# An antibody Fv against a Thalassoglobus carbon storage regulator

An arginine stands out from a short, glycine-rich loop between two strands of the target, the carbon storage regulator from Thalassoglobus. The binder is an antibody Fv, with its heavy chain (HC) and light chain (LC) each numbered sequentially. All structures and binding outcomes here are computed predictions, and none is measured in the laboratory.

Target: MEEAHISEPPFVFSMLILTRVVGQSMLIEDVHLRLEYADDRSIIFSLEKLSGGRETKVRIQRHQIVDVCYNVKLQLISVEGQSAKLGLEHPPSVSIQRFEDESPQN

Starting design: VH: QVQLVQSGAEVKETGESLNISCKVSGNSFNERSVSWVRQMPGNGLEWMGRINLLLGYTNYRPSFQGHVTISADKSTSTAYLQWRSLKASDTAMYYCARSQGTPVGNVIQFPVVAIWGQGTMVTVSS VL: EIVMTQSPLTLPVTPGAPASISCRSSQSLYNDFGYYDLDWYLQKPGQSPQLLIYLASNRFSGVPDRFSGSGSGTDFTLKISRVEAEDVGVYYCMQDSKYHDFGQGTRLEIK

The two are predicted to dock like this:
């Protein structure tokens, strides 16, 4: 059914800046994203649905942007030691939450 | 060289508990997910669940949730499959298997059951 | 649950002849990275299963190039260009998207 009266707003993305230490995670809807590795040039993160399934690991360099899921784009902004500053551009309808119950490695 | 070495065959009675093990040697940080797969006599393969050896997260096939427990000791890279009370229908070959990183395009994909242990035969008599 | 249906269930083959095994899933296996979450395994008599093909078409390390995989969506095929005696066993497809359902298996036999 076409709603003739509906004026759609411009397509809008939200921006989230999130810092994760190696071993920490976030949840993008049902996708678990974990920071696996960091050095001064790059990170590796893993993606895995909560119901299980194939794990995927992605290496990205500083400032590189990659599509991860649900039209979410992830950018590595910077790395300090084992801490990575991440930029996430996402549709407003896509939930992104910290997952704080993991213990970082020493 | 990555190896998965499982504990030996078991002959048990209905109602007994059991814990079988799977030691992963040569493991790298990025390849630490271990699954358990059941093969009933004369039948095909059935994935039961898995555990991430580093973080301890588990995922179960719903039909096995609550029937078995998958656990691990990350200091020894050993995964376990445990029953509190065995049934005759638990008679089967049990495999552990781990994921392995495989490059595809610009990512690394991890087939969940890439490298397999030798199997543990469990026989449960009534 | 994703139902994985293989055909044929038994495949007698003359040595040196090609073989083809079909696998159909009850829903698409397309993943967020543009690949199909479909893997193929061989279980030789008395042995553990071994991975042959991952993501529908990629040979795992050490797998001979006579094995190839293809397909998309819900329909997938494993081909062996020239069957050898060591290829005898049961072939399984497996979806690696959700709960990792295996097909029922295809037993390859030398006739």
């Amino acid at each position: 059914m076409e709603e003739a009266h509906i004026s759609e707003p411009p397509f809008v993305f939200s921006m989230l800046i999130l810092t994760r230490v190696v071993g920490q995670s976030m949840l993008i809807e049902d996708v678990h994203l974990r920071l696996e590795y960091a050095d001064d040039r790059s990170i590796i993160f893993s993606l895995e649905k909560l119901s299980g399934g194939r794990e995927t690991k992605v290496r990205i360099q500083r400032h590189q942007i990659v599509d991860v899921c649900y039209n979410v784009k992830l950018q590595l902004i910077s790395v300090e030691g084992q801490s990575a500053k991440l930029g996430l551009e996402h549709p407003p309808s896509v939930s992104i939450q910290r997952f704080e119950d993991e213990s970082p490695q020493n | 060289q990555v190896q998965l070495v499982q504990s030996g065959a078991e002959v048990k009675e209905t109602g007994e508990s059991l814990n079988i093990s799977c030691k992963v040697s040569g493991n790298s940080f990025n390849e630490r997910s271990v699954s358990w797969v059941r093969q009933m006599p004369g039948n095909g393969l059935e994935w039961m669940g898995r555990i991430n050896l580093l973080l301890g997260y588990t995922n179960y096939r719903p039909s096995f949730q609550g029937h078995v427990t998958i656990s691990a000791d990350k200091s020894t890279s050993t995964a376990y499959l445990q029953w509190r009370s065995l049934k005759a229908s638990d008679t089967a070959m049990y495999y552990c298997a781990r994921s392995q990183g495989t490059p595809v395009g610009n990512v690394i994909q991890f087939p969940v059951v890439a490298i397999w242990g030798q199997g543990t035969m469990v026989t449960v008599s009534s | 649950e994703i139902v994985m249906t293989q055909s044929p269930l038994t495949l007698p083959v003359t040595p040196g002849a090609p073989a083809s095994i079909s696998c159909r899933s009850s829903q698409s296996l397309y993943n967020d990275f543009g690949y199909y979450d479909l893997d193929w395994y061989l279980q030789k008599p008395g042995q553990s299963p071994q991975l042959l093909i991952y993501l529908a078409s990629n040979r795992f390390s050490g797998v001979p190039d006579r094995f190839s995989g293809s397909g998309s969506g819900t329909d997938f095929t494993l081909k062996i260009s020239r069957v050898e005696a060591e290829d005898v066993g049961v072939y399984y497809c497996m979806q690696d998207s959700k709960y990792h359902d295996f097909g029922q298996g295809t037993r390859l036999e030398i006739k």

The arginine is Arg54, in the target loop running from Leu50 to Glu55. At the start it forms salt bridges with LC Asp37, Asp39 and Asp96. HC CDR3 hydrogen-bonds to the backbone of target Glu55 and Lys57, while LC Phe33 rests against target Leu47, Thr56 and Val58. Each trial is compared with the baseline, the best design up to that point.

## 1. LC D37R and LC D96S

With LC D37R in CDR1 and LC D96S in CDR3, predicted affinity falls sharply. Both aspartates pair with target Arg54 in the baseline. The variant has no reliably placed interface, so its contacts cannot be read. Removing these negative charges and putting a positive one beside Arg54 plausibly repels the target, though the two swaps are not separated. The baseline stays.

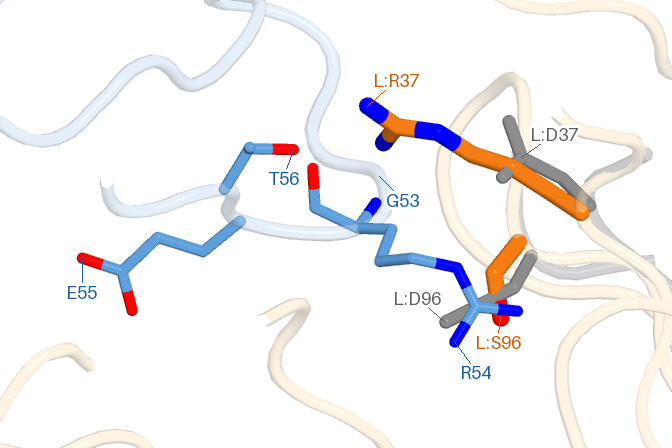
LC D37R and D96S, laid onto the baseline pose near target Arg54, with old side chains gray, new ones orange and target residues blue. Only one of the repeated predictions is pictured each time, with dashes for its possible hydrogen bonds; only those that persist from model to model count as bonds in the text.

## 2. HC P111Y and LC S97R

The CDR3 swaps HC P111Y and LC S97R bring a predicted gain. HC Pro111 only grazes target Arg54, whereas Tyr111 hydrogen-bonds to it through the backbone, pairs with the Glu55 backbone and lies against Glu55 and Lys57. Proline has no amide hydrogen to donate, so replacing it may let this stretch pair better with the target.

The pairing shifts along the loop: HC Ile108 loses its bond to target Lys57, and HC Val107 leaves Thr56 and Val58 to bond with the Arg59 backbone. HC Ser33 and Ser99 also gain hydrogen bonds to target Glu55. LC Arg97, replacing a serine that skims target Gly52 and Gly53, sits near the like charge of Lys49. The tyrosine seems the likelier contributor, but both swaps enter the baseline together.

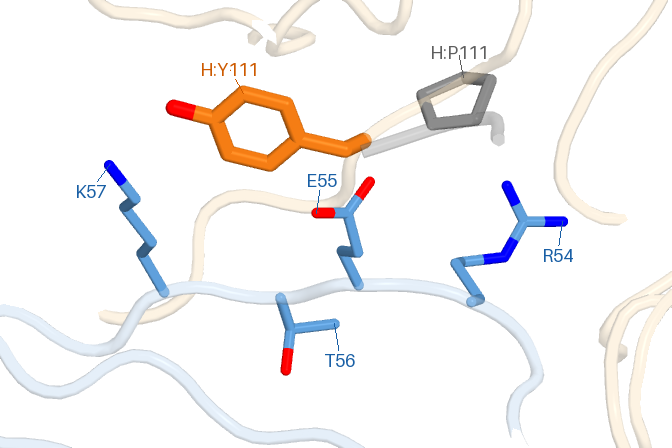
HC P111Y beside target Arg54, Glu55, Thr56 and Lys57.

## 3. LC Y99G

Predicted binding is improved by LC Y99G alone. This CDR3 tyrosine leans on target Ser51 and shares a backbone hydrogen bond with it, while glycine only brushes Ser51 and Gly53. Elsewhere, HC Arg50 gains a salt bridge to target Glu55. A smaller, more flexible residue may let the target loop settle better between the chains. Gly99 is carried forward.

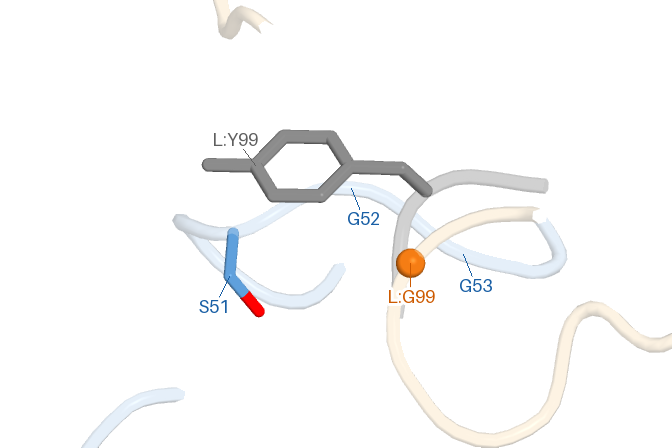
LC Y99G next to target Ser51, Gly52 and Gly53.

## 4. HC V107A and LC F33W

Combining HC V107A and LC F33W leaves predicted binding essentially unchanged. HC Ala107 keeps the backbone bond to target Arg59 but gives up valine's contact with Val66. In LC CDR1, the larger ring meets target Val58 where phenylalanine meets Val68, and HC Leu55 loses contact with target Arg34. The hydrophobic patch appears to accept either aromatic residue. Neither swap is kept.

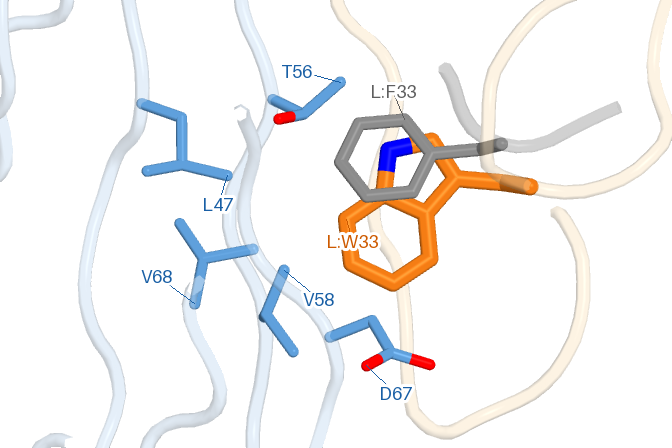
LC F33W among target Leu47, Thr56, Val58, Asp67 and Val68.

## 5. HC N30D and HC S33T

After the CDR1 swaps HC N30D and HC S33T, predicted affinity is about level. HC Asn30 lies at the fringe, near target Glu36 and Lys57, and aspartate makes no lasting contact. HC Thr33 preserves the hydroxyl bond to target Glu55 and adds some packing there, while LC Phe33 slips off target Val68. These small exchanges leave the baseline in place.

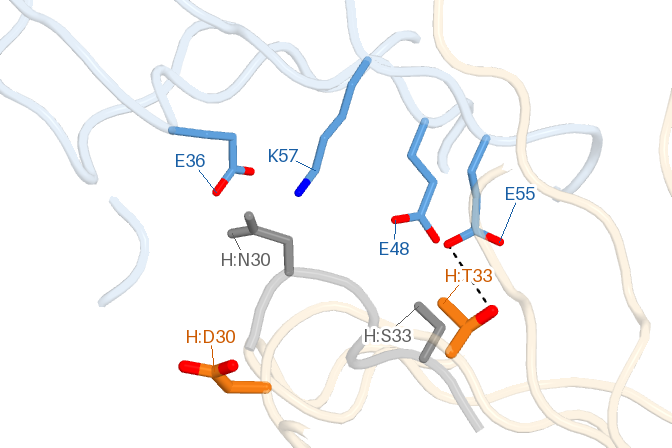
HC N30D and S33T with target Glu36, Glu48, Glu55 and Lys57.

## 6. LC H100Y

LC H100Y produces no clear predicted gain or loss. The CDR3 histidine covers target Gly52 and Gly53, while tyrosine covers Gly53 and hydrogen-bonds to its backbone. Glycines leave the backbone exposed, and either ring seems able to lie against it. His100 stays.

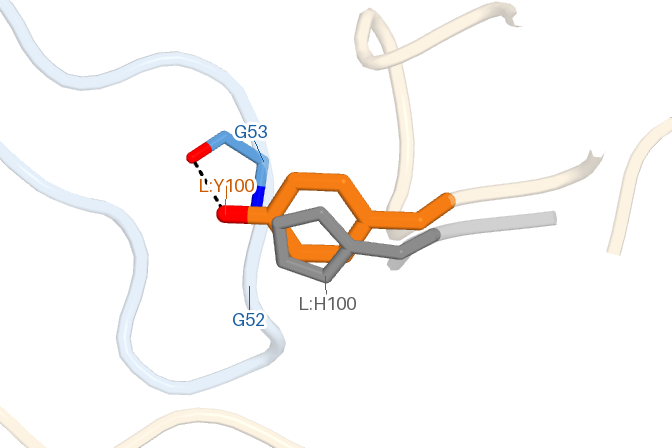
LC H100Y against target Gly52 and Gly53.

## 7. HC Q109T and LC D96A

Predicted affinity rises with HC Q109T and LC D96A. HC Thr109 holds the same backbone bond to target Lys57 as glutamine, and its branched side chain may favor an extended strand. LC Ala96 gives up a salt bridge to target Arg54 and contact with Gly53, yet retains the backbone bond and packing with Arg54. LC Phe33 gains target Thr56, and LC Leu55 loses Arg54.

The charge at LC 96 is therefore dispensable here, perhaps because LC Asp37 and Asp39 already satisfy the arginine. Both swaps join the baseline, with the credit unassigned.

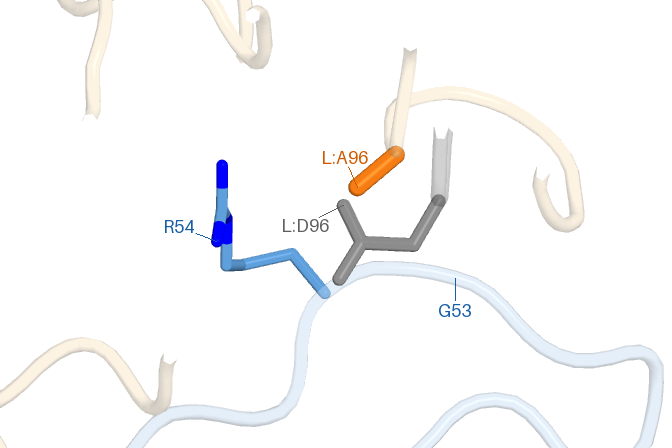
LC D96A beside target Gly53 and Arg54.

## 8. HC V107G and LC D32S

For HC V107G with LC D32S, predicted affinity is higher. HC Gly107 sheds the contact with target Val66 but still pairs with the Arg59 backbone. In LC CDR1, Asp32 hovers near target Val68, Cys69 and Tyr70, whereas Ser32 hydrogen-bonds to the Val68 backbone. LC Phe33 gains target Leu47, and HC Tyr111 loses Thr56. A neutral hydroxyl may suit this strand edge better than a carboxylate, although either swap could be responsible. Both are carried forward.

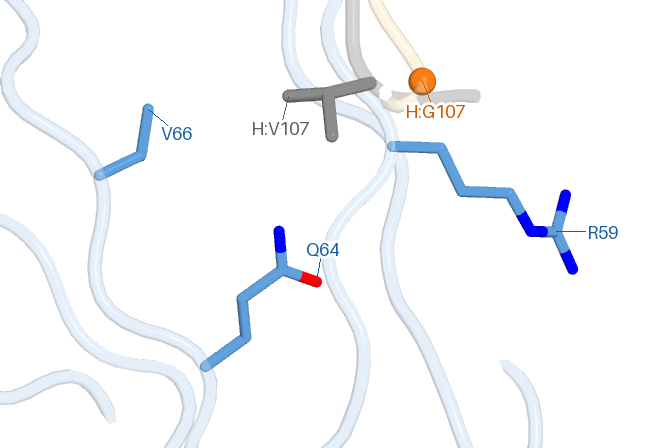
HC V107G near target Arg59, Gln64 and Val66.

## 9. LC F33R and LC D39L

A large predicted loss follows the CDR1 swaps LC F33R and LC D39L. In the baseline, LC Phe33 nestles among target Leu47, Thr56, Val58 and Val66, and LC Asp39 forms a salt bridge with Arg54. The variant cannot be placed with confidence. Each swap looks mismatched, one bringing charge to a hydrophobic patch and the other removing an arginine's partner. Both are dropped.

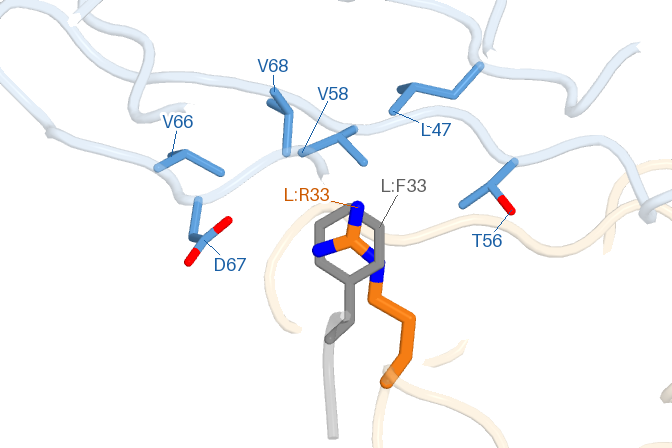
LC F33R with target Leu47, Thr56, Val58, Val66, Asp67 and Val68.

## 10. LC D37S and LC G99Y

Predicted binding is reduced by LC D37S together with LC G99Y. LC Ser37 scarcely reaches target Arg54, so the aspartate's salt bridge and packing disappear. The restored LC Tyr99 rests on target Ser51 again. LC Leu55 regains Arg54, but HC Ser99 loses its bond to target Glu55. Trial 3 already favors glycine at LC 99, so the cost of the lost charge is uncertain. The baseline holds.

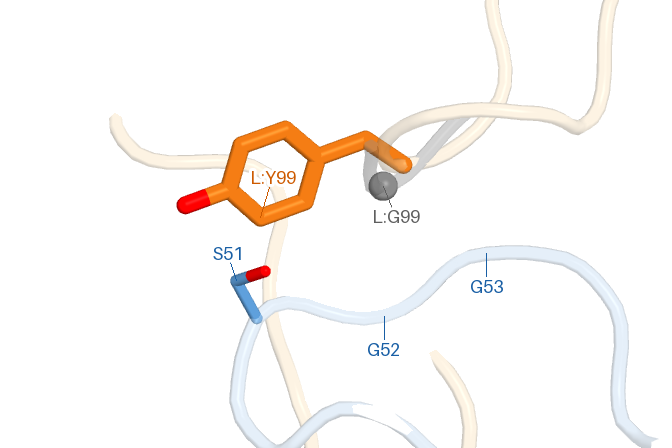
LC G99Y next to target Ser51, Gly52 and Gly53.

## 11. LC R97K and LC H100Q

With LC R97K and LC H100Q in CDR3, predicted affinity hardly moves. LC Lys97 has only a glancing contact with target Lys49, easing the close approach of like charges, while LC Gln100 loses most of histidine's contact with target Gly53. The effects may cancel, or both may be minor. Neither swap is adopted.

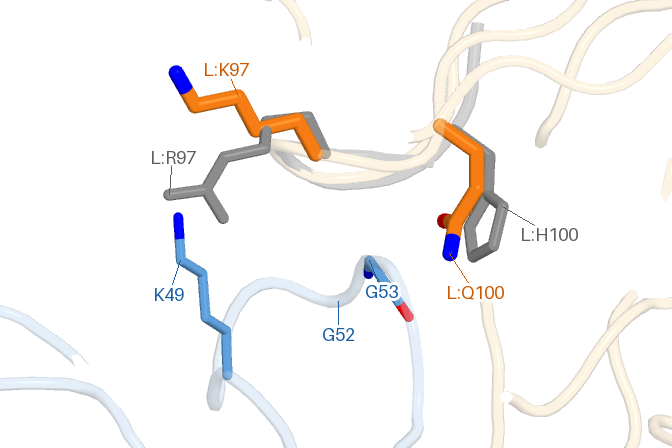
LC R97K and H100Q near target Lys49, Gly52 and Gly53.

## 12. HC S33G

HC S33G leaves predicted binding much as it is. Glycine loses the serine's hydrogen bond to target Glu55, and HC Arg50 loses its bond to the target Gly53 backbone. The hydroxyl appears optional, possibly because Glu55 has other partners such as HC Ser99. Ser33 remains in the baseline.

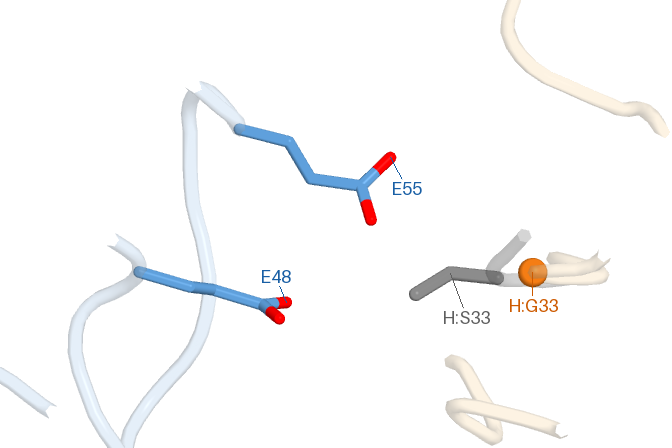
HC S33G beside target Glu48 and Glu55.

## 13. HC T109G and HC F110Y

Predicted affinity is far lower with HC T109G and HC F110Y. HC Gly109 still pairs with target Lys57, and HC Tyr110 meets Arg54 and Thr56 as phenylalanine does. HC Val104 gains target Lys57 and HC Tyr111 gains Thr56, while LC Ser32 loses its Val68 bond and LC Phe33 loses Thr56.

These contacts do not readily explain so large a drop. Glycine may loosen the CDR3 strand, or the added hydroxyl may fit poorly. Both swaps are discarded.

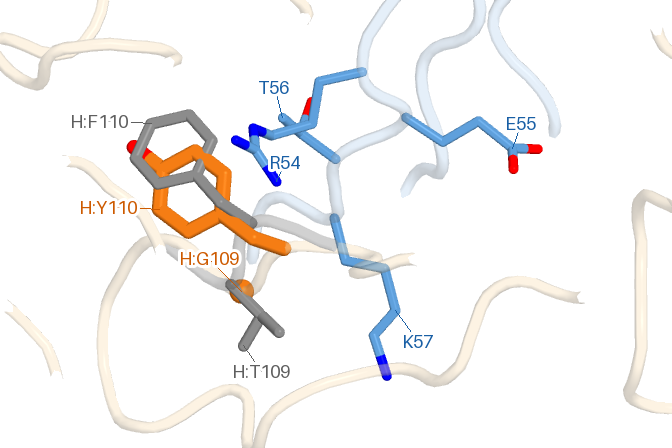
HC T109G and F110Y along target Arg54, Glu55, Thr56 and Lys57.

## 14. HC G107Y and LC L38I

HC G107Y and LC L38I give a predicted loss. HC Tyr107 keeps the backbone bond to target Arg59 and adds ring contact with it. At LC 38 in CDR1, both side chains are marginal to target Arg54. No lost contact accounts for the result, but bulk at HC 107 or altered branching at LC 38 might strain a loop. The baseline is retained.

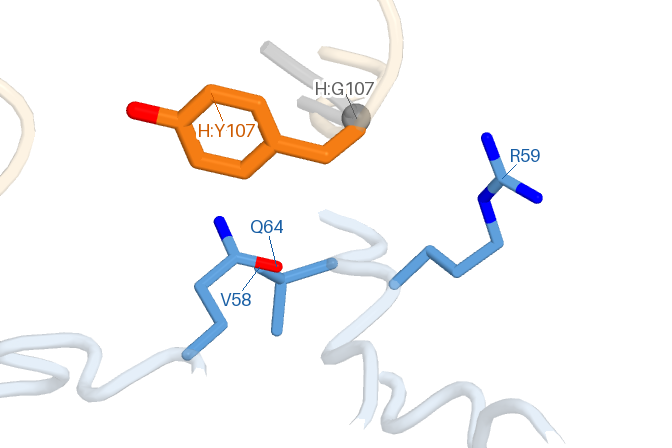
HC G107Y near target Val58, Arg59 and Gln64.

## What the target wants

The best design comes from trial 8, with a confidently modelled interface and much higher predicted affinity than the start. It carries HC V107G, Q109T and P111Y, and LC D32S, D96A, S97R and Y99G.

Final design: VH: QVQLVQSGAEVKETGESLNISCKVSGNSFNERSVSWVRQMPGNGLEWMGRINLLLGYTNYRPSFQGHVTISADKSTSTAYLQWRSLKASDTAMYYCARSQGTPVGNGITFYVVAIWGQGTMVTVSS VL: EIVMTQSPLTLPVTPGAPASISCRSSQSLYNSFGYYDLDWYLQKPGQSPQLLIYLASNRFSGVPDRFSGSGSGTDFTLKISRVEAEDVGVYYCMQARKGHDFGQGTRLEIK

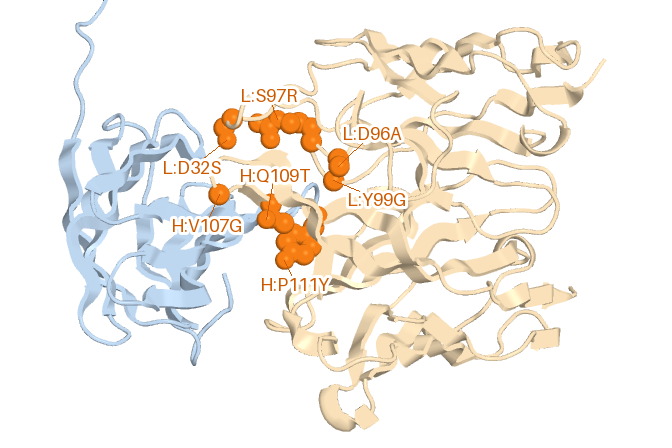
The final complex, with the target pale blue, the binder pale orange and side chains that differ from the start as orange spheres.

The predictions favor acidic side chains at LC 37 and 39 around target Arg54, with alanine sufficient at LC 96. They favor HC CDR3 running along the target backbone at Glu55, Lys57 and Arg59, with Gly107, Thr109, Phe110 and Tyr111. The target patch of Leu47, Val58 and Val66 suits an aromatic residue at LC 33, with a small hydroxyl beside it at LC 32. Most of these preferences come from paired swaps, while glycine over tyrosine at LC 99 is shown on its own. HC 33 and LC 100 tolerate the changes tried.

The predictions argue against positive charge beside target Arg54 or on the hydrophobic patch, against removing the LC CDR1 aspartates at 37 and 39, and against combining HC Gly109 with Tyr110. More tentatively, they disfavor a bulky ring at HC 107.